User: The target is the catalytic subunit of molybdopterin synthase, an enzyme of molybdenum cofactor biosynthesis. Its sequence is: MVIDSSFEVVHAVLSAEPISVDQAIAAVDSETAGAVVSFSGVVRNHDGGKAVDRLTYSAHPTAHQVLADVVATLVAEHAGEAEQPVRIWAAHRVGKLEVGDPALVCAVSAAHRGQAFAVCSELVDRIKEQVPIWKEQFFSDGTVEWVGAGE

The starting design is a 92-residue minibinder: SEEAYVASLAEFIEEHAEDFKDLDDEDEFEKRFQRAAEIPKLKALLAVPLSMKQLTRIPNRLQRIAREAGFTQEAASLFVQNFLHNRNALPQ

The two are predicted to dock like this:
């Protein structure tokens, strides 16, 4: 068992329902945490010089398990580094999104900002790199583009 | 090879275009796709392990192939969504 009692994974899911950075920050709050770092990846109104109307996220059937494994691996690699609890919240949206909607939200609380930044940055990078999720972007000119995992 | 794989998918799409090309009802599309996924050719194609790089490239190729086969934009999008969602093998 690779659970480190100084690390708490509060949430690590794919969500068909809207997600918010405010929810994530609240969920990782702790009286022992001097720092909270969050990331919110939102749908932009353009990509590659073209205006984006909307997009959809599709996930491989195993994406839930891959996300859980990514987080567990990250926690195991940091085992024994925290003197105070580190709390982690992550969710990636699936389904139909509009411009401005959060697609990926991560939040990390830790005693000090250095650890909070490092864990949050690493979490975002690994999710984007490893979790099999694709977006289909619908551009205003009527064209469509698929962007795959690791993009 | 990726080219041979895509060619087999293109052949399937062309052979079955009439079942999908005008369909814009997401639930009915999913039901038809799941029935089609039991056809040996598509079942085999959904089971082929693809690398993450191939999974980045292949959706756009399939979108184009479907459109060229007469699929509406909506139907082409639904086909690719169902292709990705119903794969039987983990990314490599």
């Amino acid at each position: 068992m690779v659970i480190d009692s100084s690390f708490e994974v509060v949430h690590a899911v794919l969500s068909a329902e809207p997600i918010s950075v405010d929810q994530a920050i609240a969920a990782v709050d702790s009286e022992t945490a001097g720092a909270v770092v969050s990331f919110s990846g939102v749908v932009r109104n353009h990509d590659g010089g073209k205006a984006v109307d909307r997009l959809t996220y599709s996930a491989h059937p195993t994406a839930h398990q891959v996300l859980a494994d990514v987080v567990a691996t990250l926690v195991a690699e940091h085992a024994g580094e925290a003197e105070q609890p580190v709390r982690i919240w992550a969710a990636h949206r699936v389904g139909k999104l509009e411009v401005g909607d959060p697609a990926l939200v991560c939040a990390v609380s830790a005693a000090h900002r250095g650890q909070a930044f490092a864990v949050c940055s690493e979490l975002v990078d690994r999710i984007k790199e490893q979790v099999p999720i694709w977006k289909e972007q619908f551009f205003s000119d009527g064209t469509v583009e698929w962007v795959g995992a690791g993009e | 090879s990726e080219e041979a794989y895509v060619a087999s998918l293109a052949e399937f799409i062309e052979e079955h275009a009439e079942d999908f090309k005008d369909l814009d009802d997401e639930d009915e599309f999913e039901k038809r796709f799941q029935r089609a996924a039991e056809i040996p050719k598509l079942k085999a194609l959904l089971a082929v392990p693809l690398s993450m790089k191939q999974l980045t490239r292949i959706p756009n190729r399939l979108q184009r192939i479907a459109r060229e086969a007469g699929f509406t934009q909506e139907a082409a999008s639904l086909f690719v969504q169902n292709f990705l969602h119903n794969r039987n093998a983990l990314p490599q």

Where does it sit on the target?

Reply: It covers strands bearing the target's W134, E136, V144 and W146, along with loop residues including H60 and P132. The binder meets this surface mainly through helices 4 and 5 and its C-terminal loop. All structures and binding effects discussed here are computed, not measured.

User: Is the binder mutation N60M likely to strengthen binding?

Reply: No, it probably weakens it. N60, in helix 4, lies against the target's W146 and hydrogen-bonds to its backbone. Methionine has no amide to make that bond, which may be the cost, but this design cannot be placed reliably enough to tell. The start remains the best design so far.

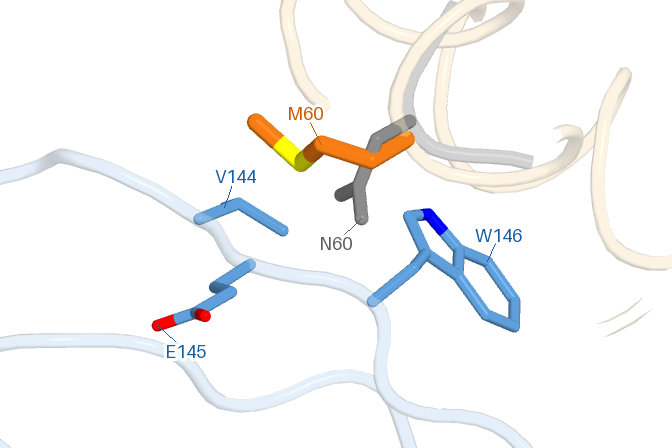
N60M near the target's V144, E145 and W146, with the old side chain gray, the new one orange and target residues blue. Dashes in these pictures mark polar contacts in a single prediction; the discussion ignores those that don't recur across predictions.

User: Hypothetically, would A89E make the binder worse or better at binding?

Reply: Neither, by prediction. A89, in the C-terminal loop, hydrogen-bonds through its backbone to the target's H60. Glutamate keeps that bond and adds no contact, and the alanine stays.

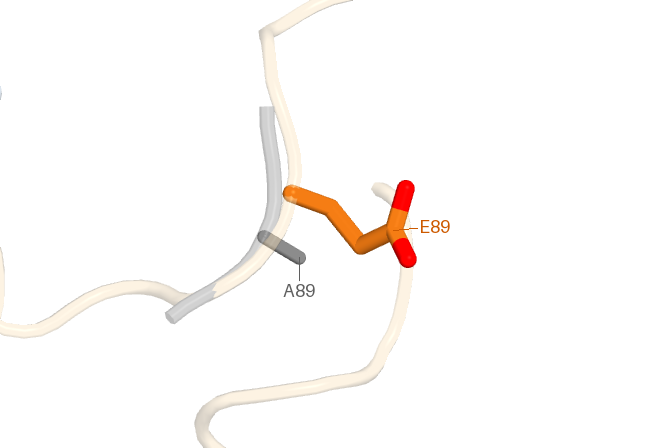
A89E, with no target residue close enough to be drawn.

User: How does A89L affect the thermodynamic favorability of binding?

Reply: It is predicted to rise greatly. In place of the backbone bond, leucine nestles against the target's H60 and P132, plausibly covering ring surfaces that alanine is too short to reach. The binder's H85 now meets the target's P61, and its R87 makes a backbone hydrogen bond to the target's H60. Binder residues E26, M52 and L90 lose their contacts with the target's K96, A149 and T62, respectively. This becomes the best design so far.

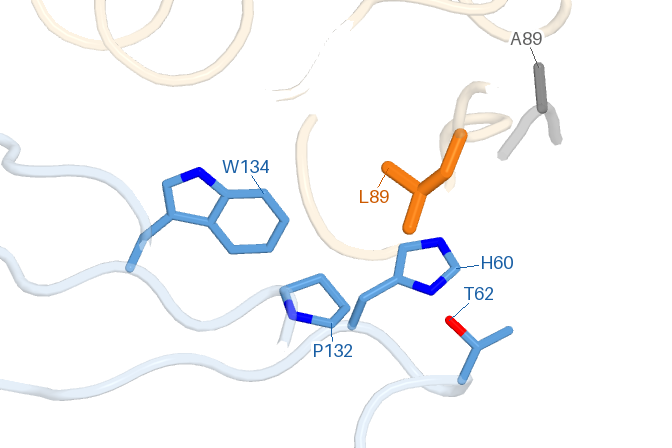
A89L with the old binder laid onto the new pose, beside the target's H60, T62, P132 and W134.

User: What happens to binding if that design takes L89R?

Reply: It likely goes down. Arginine gives up leucine's contacts with the target's H60 and P132 and only grazes its T62. A long, charged side chain seems poorly suited to those rings, so leucine stays.

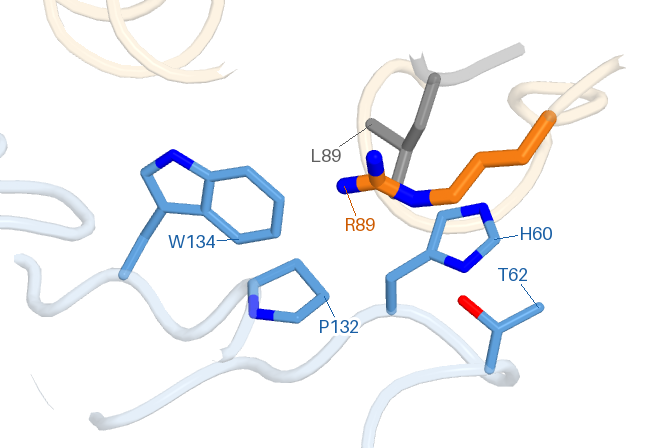
L89R beside the target's H60, T62, P132 and W134.

User: Is L89S likely to strengthen binding?

Reply: No, it probably weakens it greatly. Serine is small and polar, and presumably cannot replace leucine against the target's H60 and P132. The modelled placement is too uncertain to show new contacts.

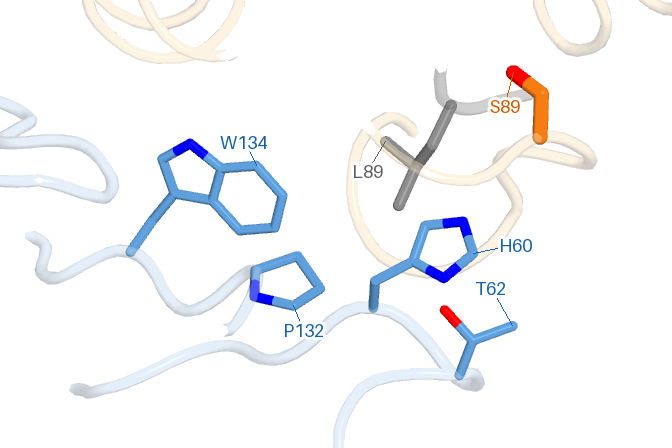
L89S beside the target's H60, T62, P132 and W134.

User: Would Q81K make binding worse or better?

Reply: Neither, as modelled. Q81, in helix 5, rests on the target's W146. Lysine only brushes the target's S58 and W146, while the binder's H85 gains a contact with the target's A59. Glutamine's packing may contribute little, but the mutation is not carried forward.

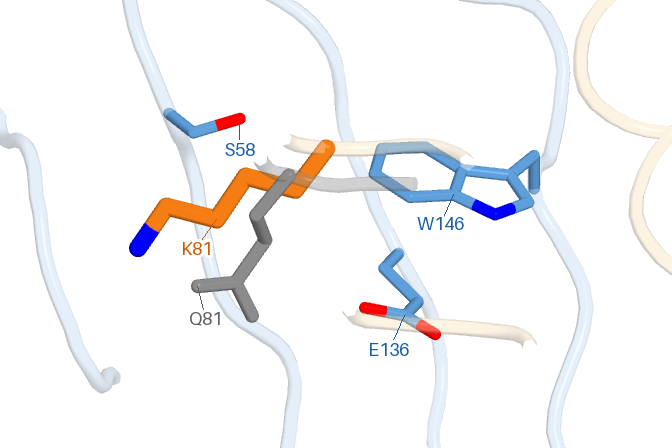
Q81K near the target's S58, E136 and W146.

User: How does N60K affect the favorability of binding?

Reply: It is predicted to fall sharply. Lysine lies along the target's E145 and forms a salt bridge with it, but asparagine's packing and hydrogen bond to the target's W146 disappear. The binder's Q63 also loses its bond to that tryptophan. A salt bridge apparently cannot repay those losses.

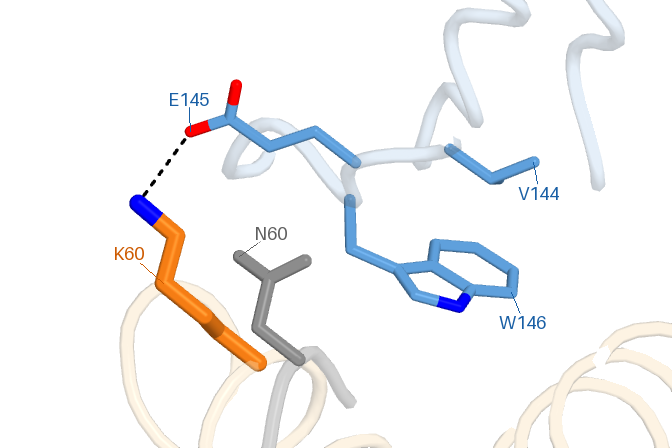
N60K near the target's V144, E145 and W146.

User: What happens to binding in the Q81R design?

Reply: It likely stays put. Arginine trades glutamine's packing against the target's W146 for glancing contacts with the target's S58, E136 and W146. The binder's Q73 gains a hydrogen bond to the backbone of the target's G142, with no evident net benefit. Q81 stays.

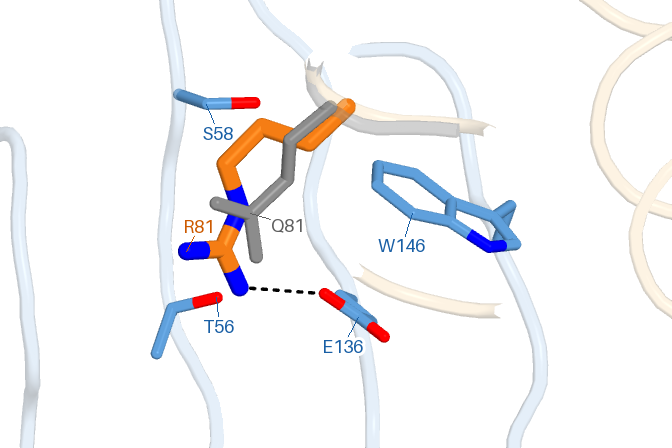
Q81R near the target's T56, S58, E136 and W146.

User: Is N60Y likely to strengthen binding?

Reply: No, it probably weakens it. Tyrosine leans on the target's E145 and loses both interactions with its W146. With methionine and lysine also faring worse, the likely requirement is a short polar side chain that fits against the target's backbone.

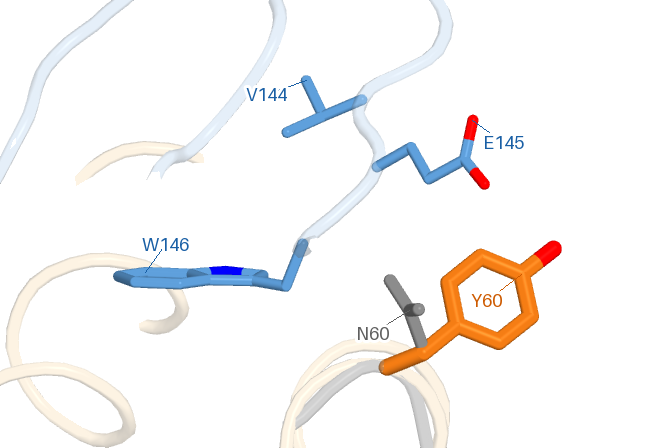
N60Y near the target's V144, E145 and W146.

User: Hypothetically, would Q63I make binding worse or better?

Reply: Much worse, by prediction. Q63, in helix 4, both touches the target's W146 and hydrogen-bonds to it. Isoleucine keeps only the nonpolar contact. The cause could be the missing bond or an awkward fit of the branched side chain, and this design does not separate them.

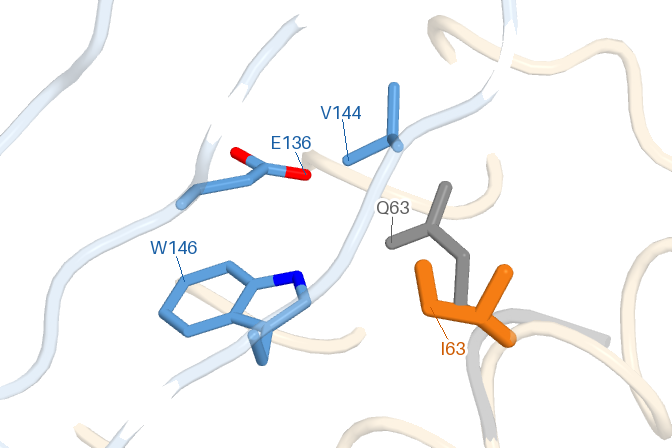
Q63I near the target's E136, V144 and W146.

User: How is the favorability of binding affected by L84Q?

Reply: It is expected to go down. L84, in helix 5, spans the target's W134 and W146, whereas glutamine reaches only W134. The binder's L55 also loses its backbone bond to that residue, although its T56 gains a hydrogen bond to the target's E151. A polar amide probably suits the space between two aromatic rings less well than leucine does.

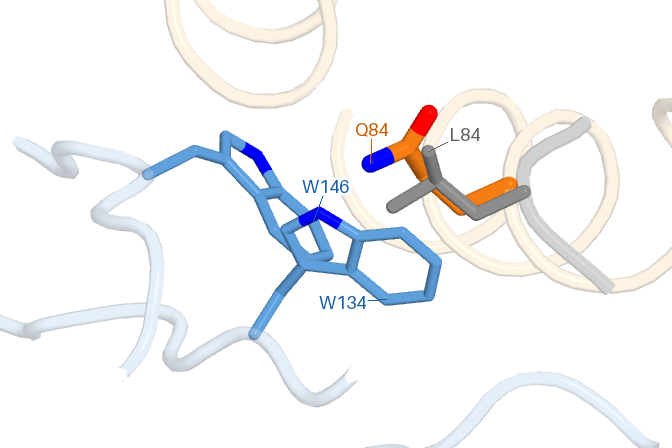
L84Q beside the target's W134 and W146.

User: What happens to binding with T56I?

Reply: It likely goes down. In the best design so far, T56 of helix 4 sits against the target's E151. Isoleucine makes only faint contact with the target's G148 and E151. Threonine's smaller size and hydroxyl may better suit this polar stretch, so it stays.

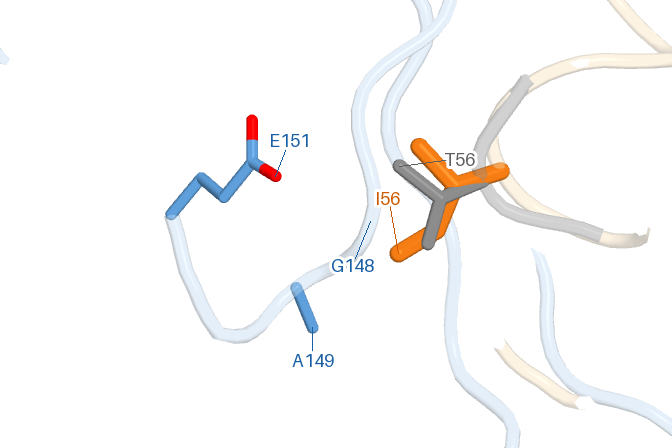
T56I near the target's G148, A149 and E151.

User: Is R87V likely to strengthen binding?

Reply: Yes, likely by a large margin. This loop position makes the same backbone hydrogen bond to the target's H60 with either side chain, so its own contacts do not explain the gain. Elsewhere, M52 in binder helix 4 picks up the target's Q130 and A149, perhaps because the binder settles differently. R87V joins A89L in the best design so far.

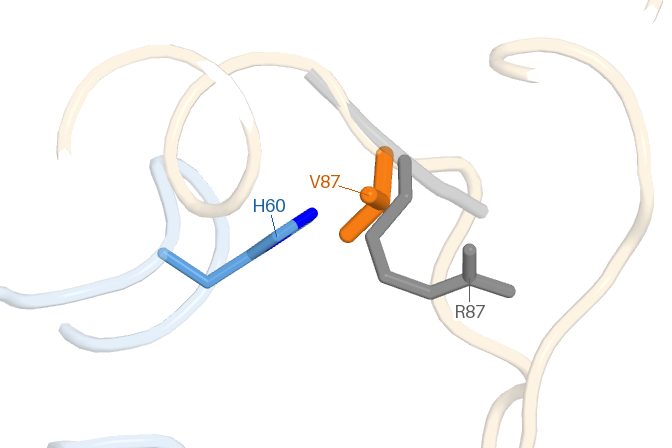
R87V beside the target's H60.

User: Would L89K make this design worse or better at binding?

Reply: Far worse, as modelled. Lysine still lies against the target's H60 and P132, though the binder's M52 loses the target's Q130. The contacts alone hardly explain so large a drop. Partly burying a charge where leucine sits may be costly.

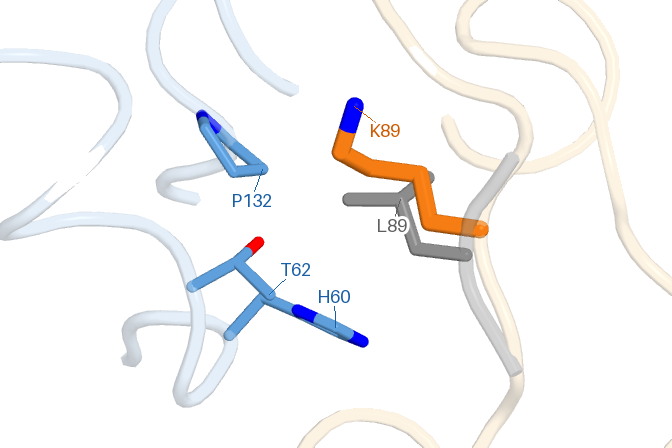
L89K beside the target's H60, T62 and P132.

User: How does P59A affect the thermodynamic favorability of binding?

Reply: It is predicted to go up. Both proline and alanine at this helix 4 position touch the target's W146, but their neighbors' contacts shift. The binder's M52 gains the target's W134 and G148 while leaving its Q130. The binder's T56 gains a hydrogen bond to the target's W134 as its L55 loses one. Proline constrains a helix and lacks a backbone NH, so alanine may let the helix seat more comfortably. This is now the best design so far.

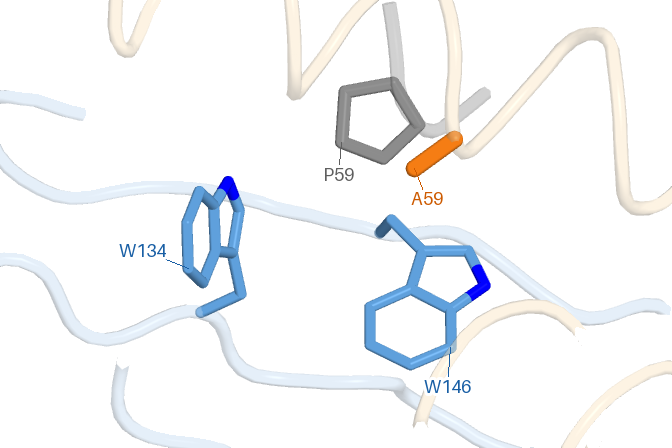
P59A beside the target's W134 and W146.

User: What happens to binding in the Q63V design?

Reply: It likely stays put. The binder's Q63 now touches the target's V144 and hydrogen-bonds to its W146. Valine keeps only the first contact, and the binder's M52 loses the target's G148. The bond therefore seems dispensable here, and isoleucine's penalty may reflect its greater bulk or the earlier design it is compared with. Q63 stays.

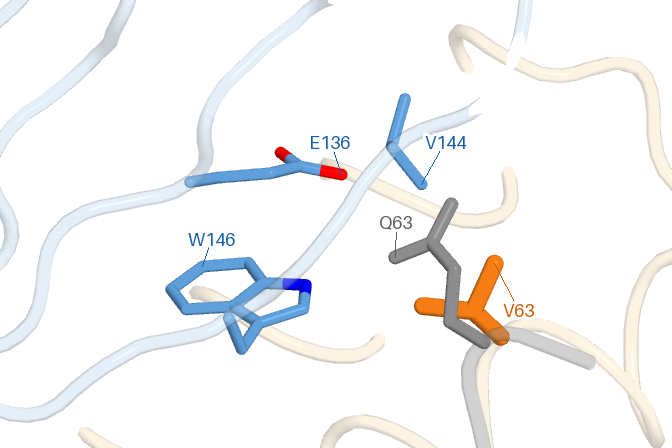
Q63V near the target's E136, V144 and W146.

User: Is V80N likely to strengthen binding?

Reply: No, it is probably neutral. Valine and asparagine at this helix 5 position both rest against the target's W146, suggesting that a similar size is enough despite the change in polarity. V80 is kept.

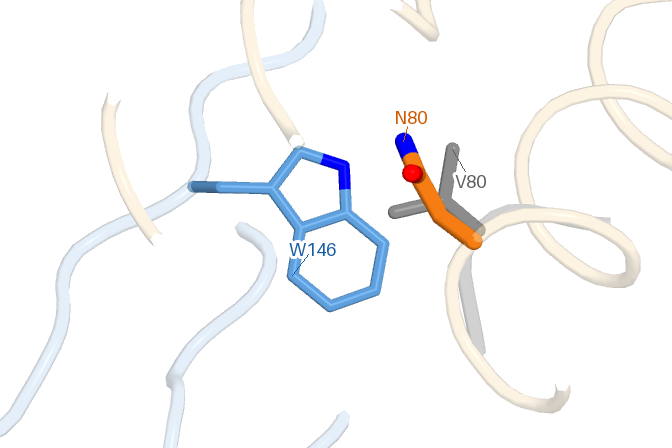
V80N beside the target's W146.

User: Which design ranks highest overall?

Reply: The one carrying P59A, R87V and A89L, which is predicted to bind far better than the start and has a confidently modelled interface: SEEAYVASLAEFIEEHAEDFKDLDDEDEFEKRFQRAAEIPKLKALLAVPLSMKQLTRIANRLQRIAREAGFTQEAASLFVQNFLHNVNLLPQ

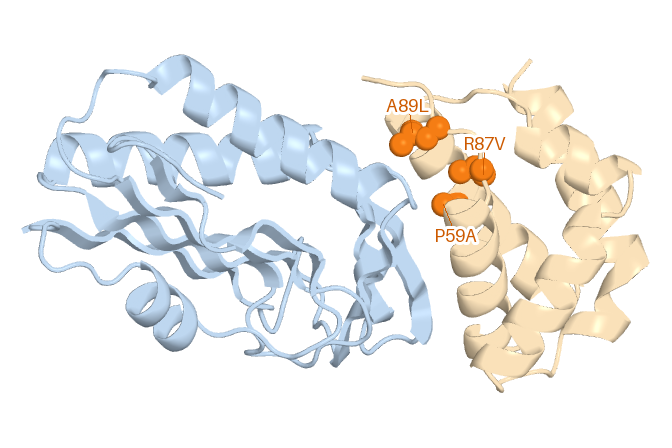
The whole final complex, with the target pale blue, the binder pale orange and side chains that differ from the start as orange spheres.

User: What does this target want from a binder?

Reply: The predictions favor close packing around the target's W134 and W146, edged with hydrogen bonds. On the binder, that means leucine at 84 spanning both rings, asparagine at 60 bonding to the target's backbone, threonine at 56, and alanine over proline at 59. The binder's M52 and L55 also cover the target's W134, and its S77 and E26 pair with the target's E136 and K96, though no mutation tests these four.

In the binder's loop, the predictions favor nonpolar leucine at 89 against the target's H60 and P132, and valine over arginine at 87. Binder positions 80 and 81 tolerate the polar replacements tried, and 63 accepts glutamine or valine. The predictions argue against serine or a charged residue at 89, methionine, lysine or tyrosine at 60, glutamine at 84, and isoleucine at 56 or 63.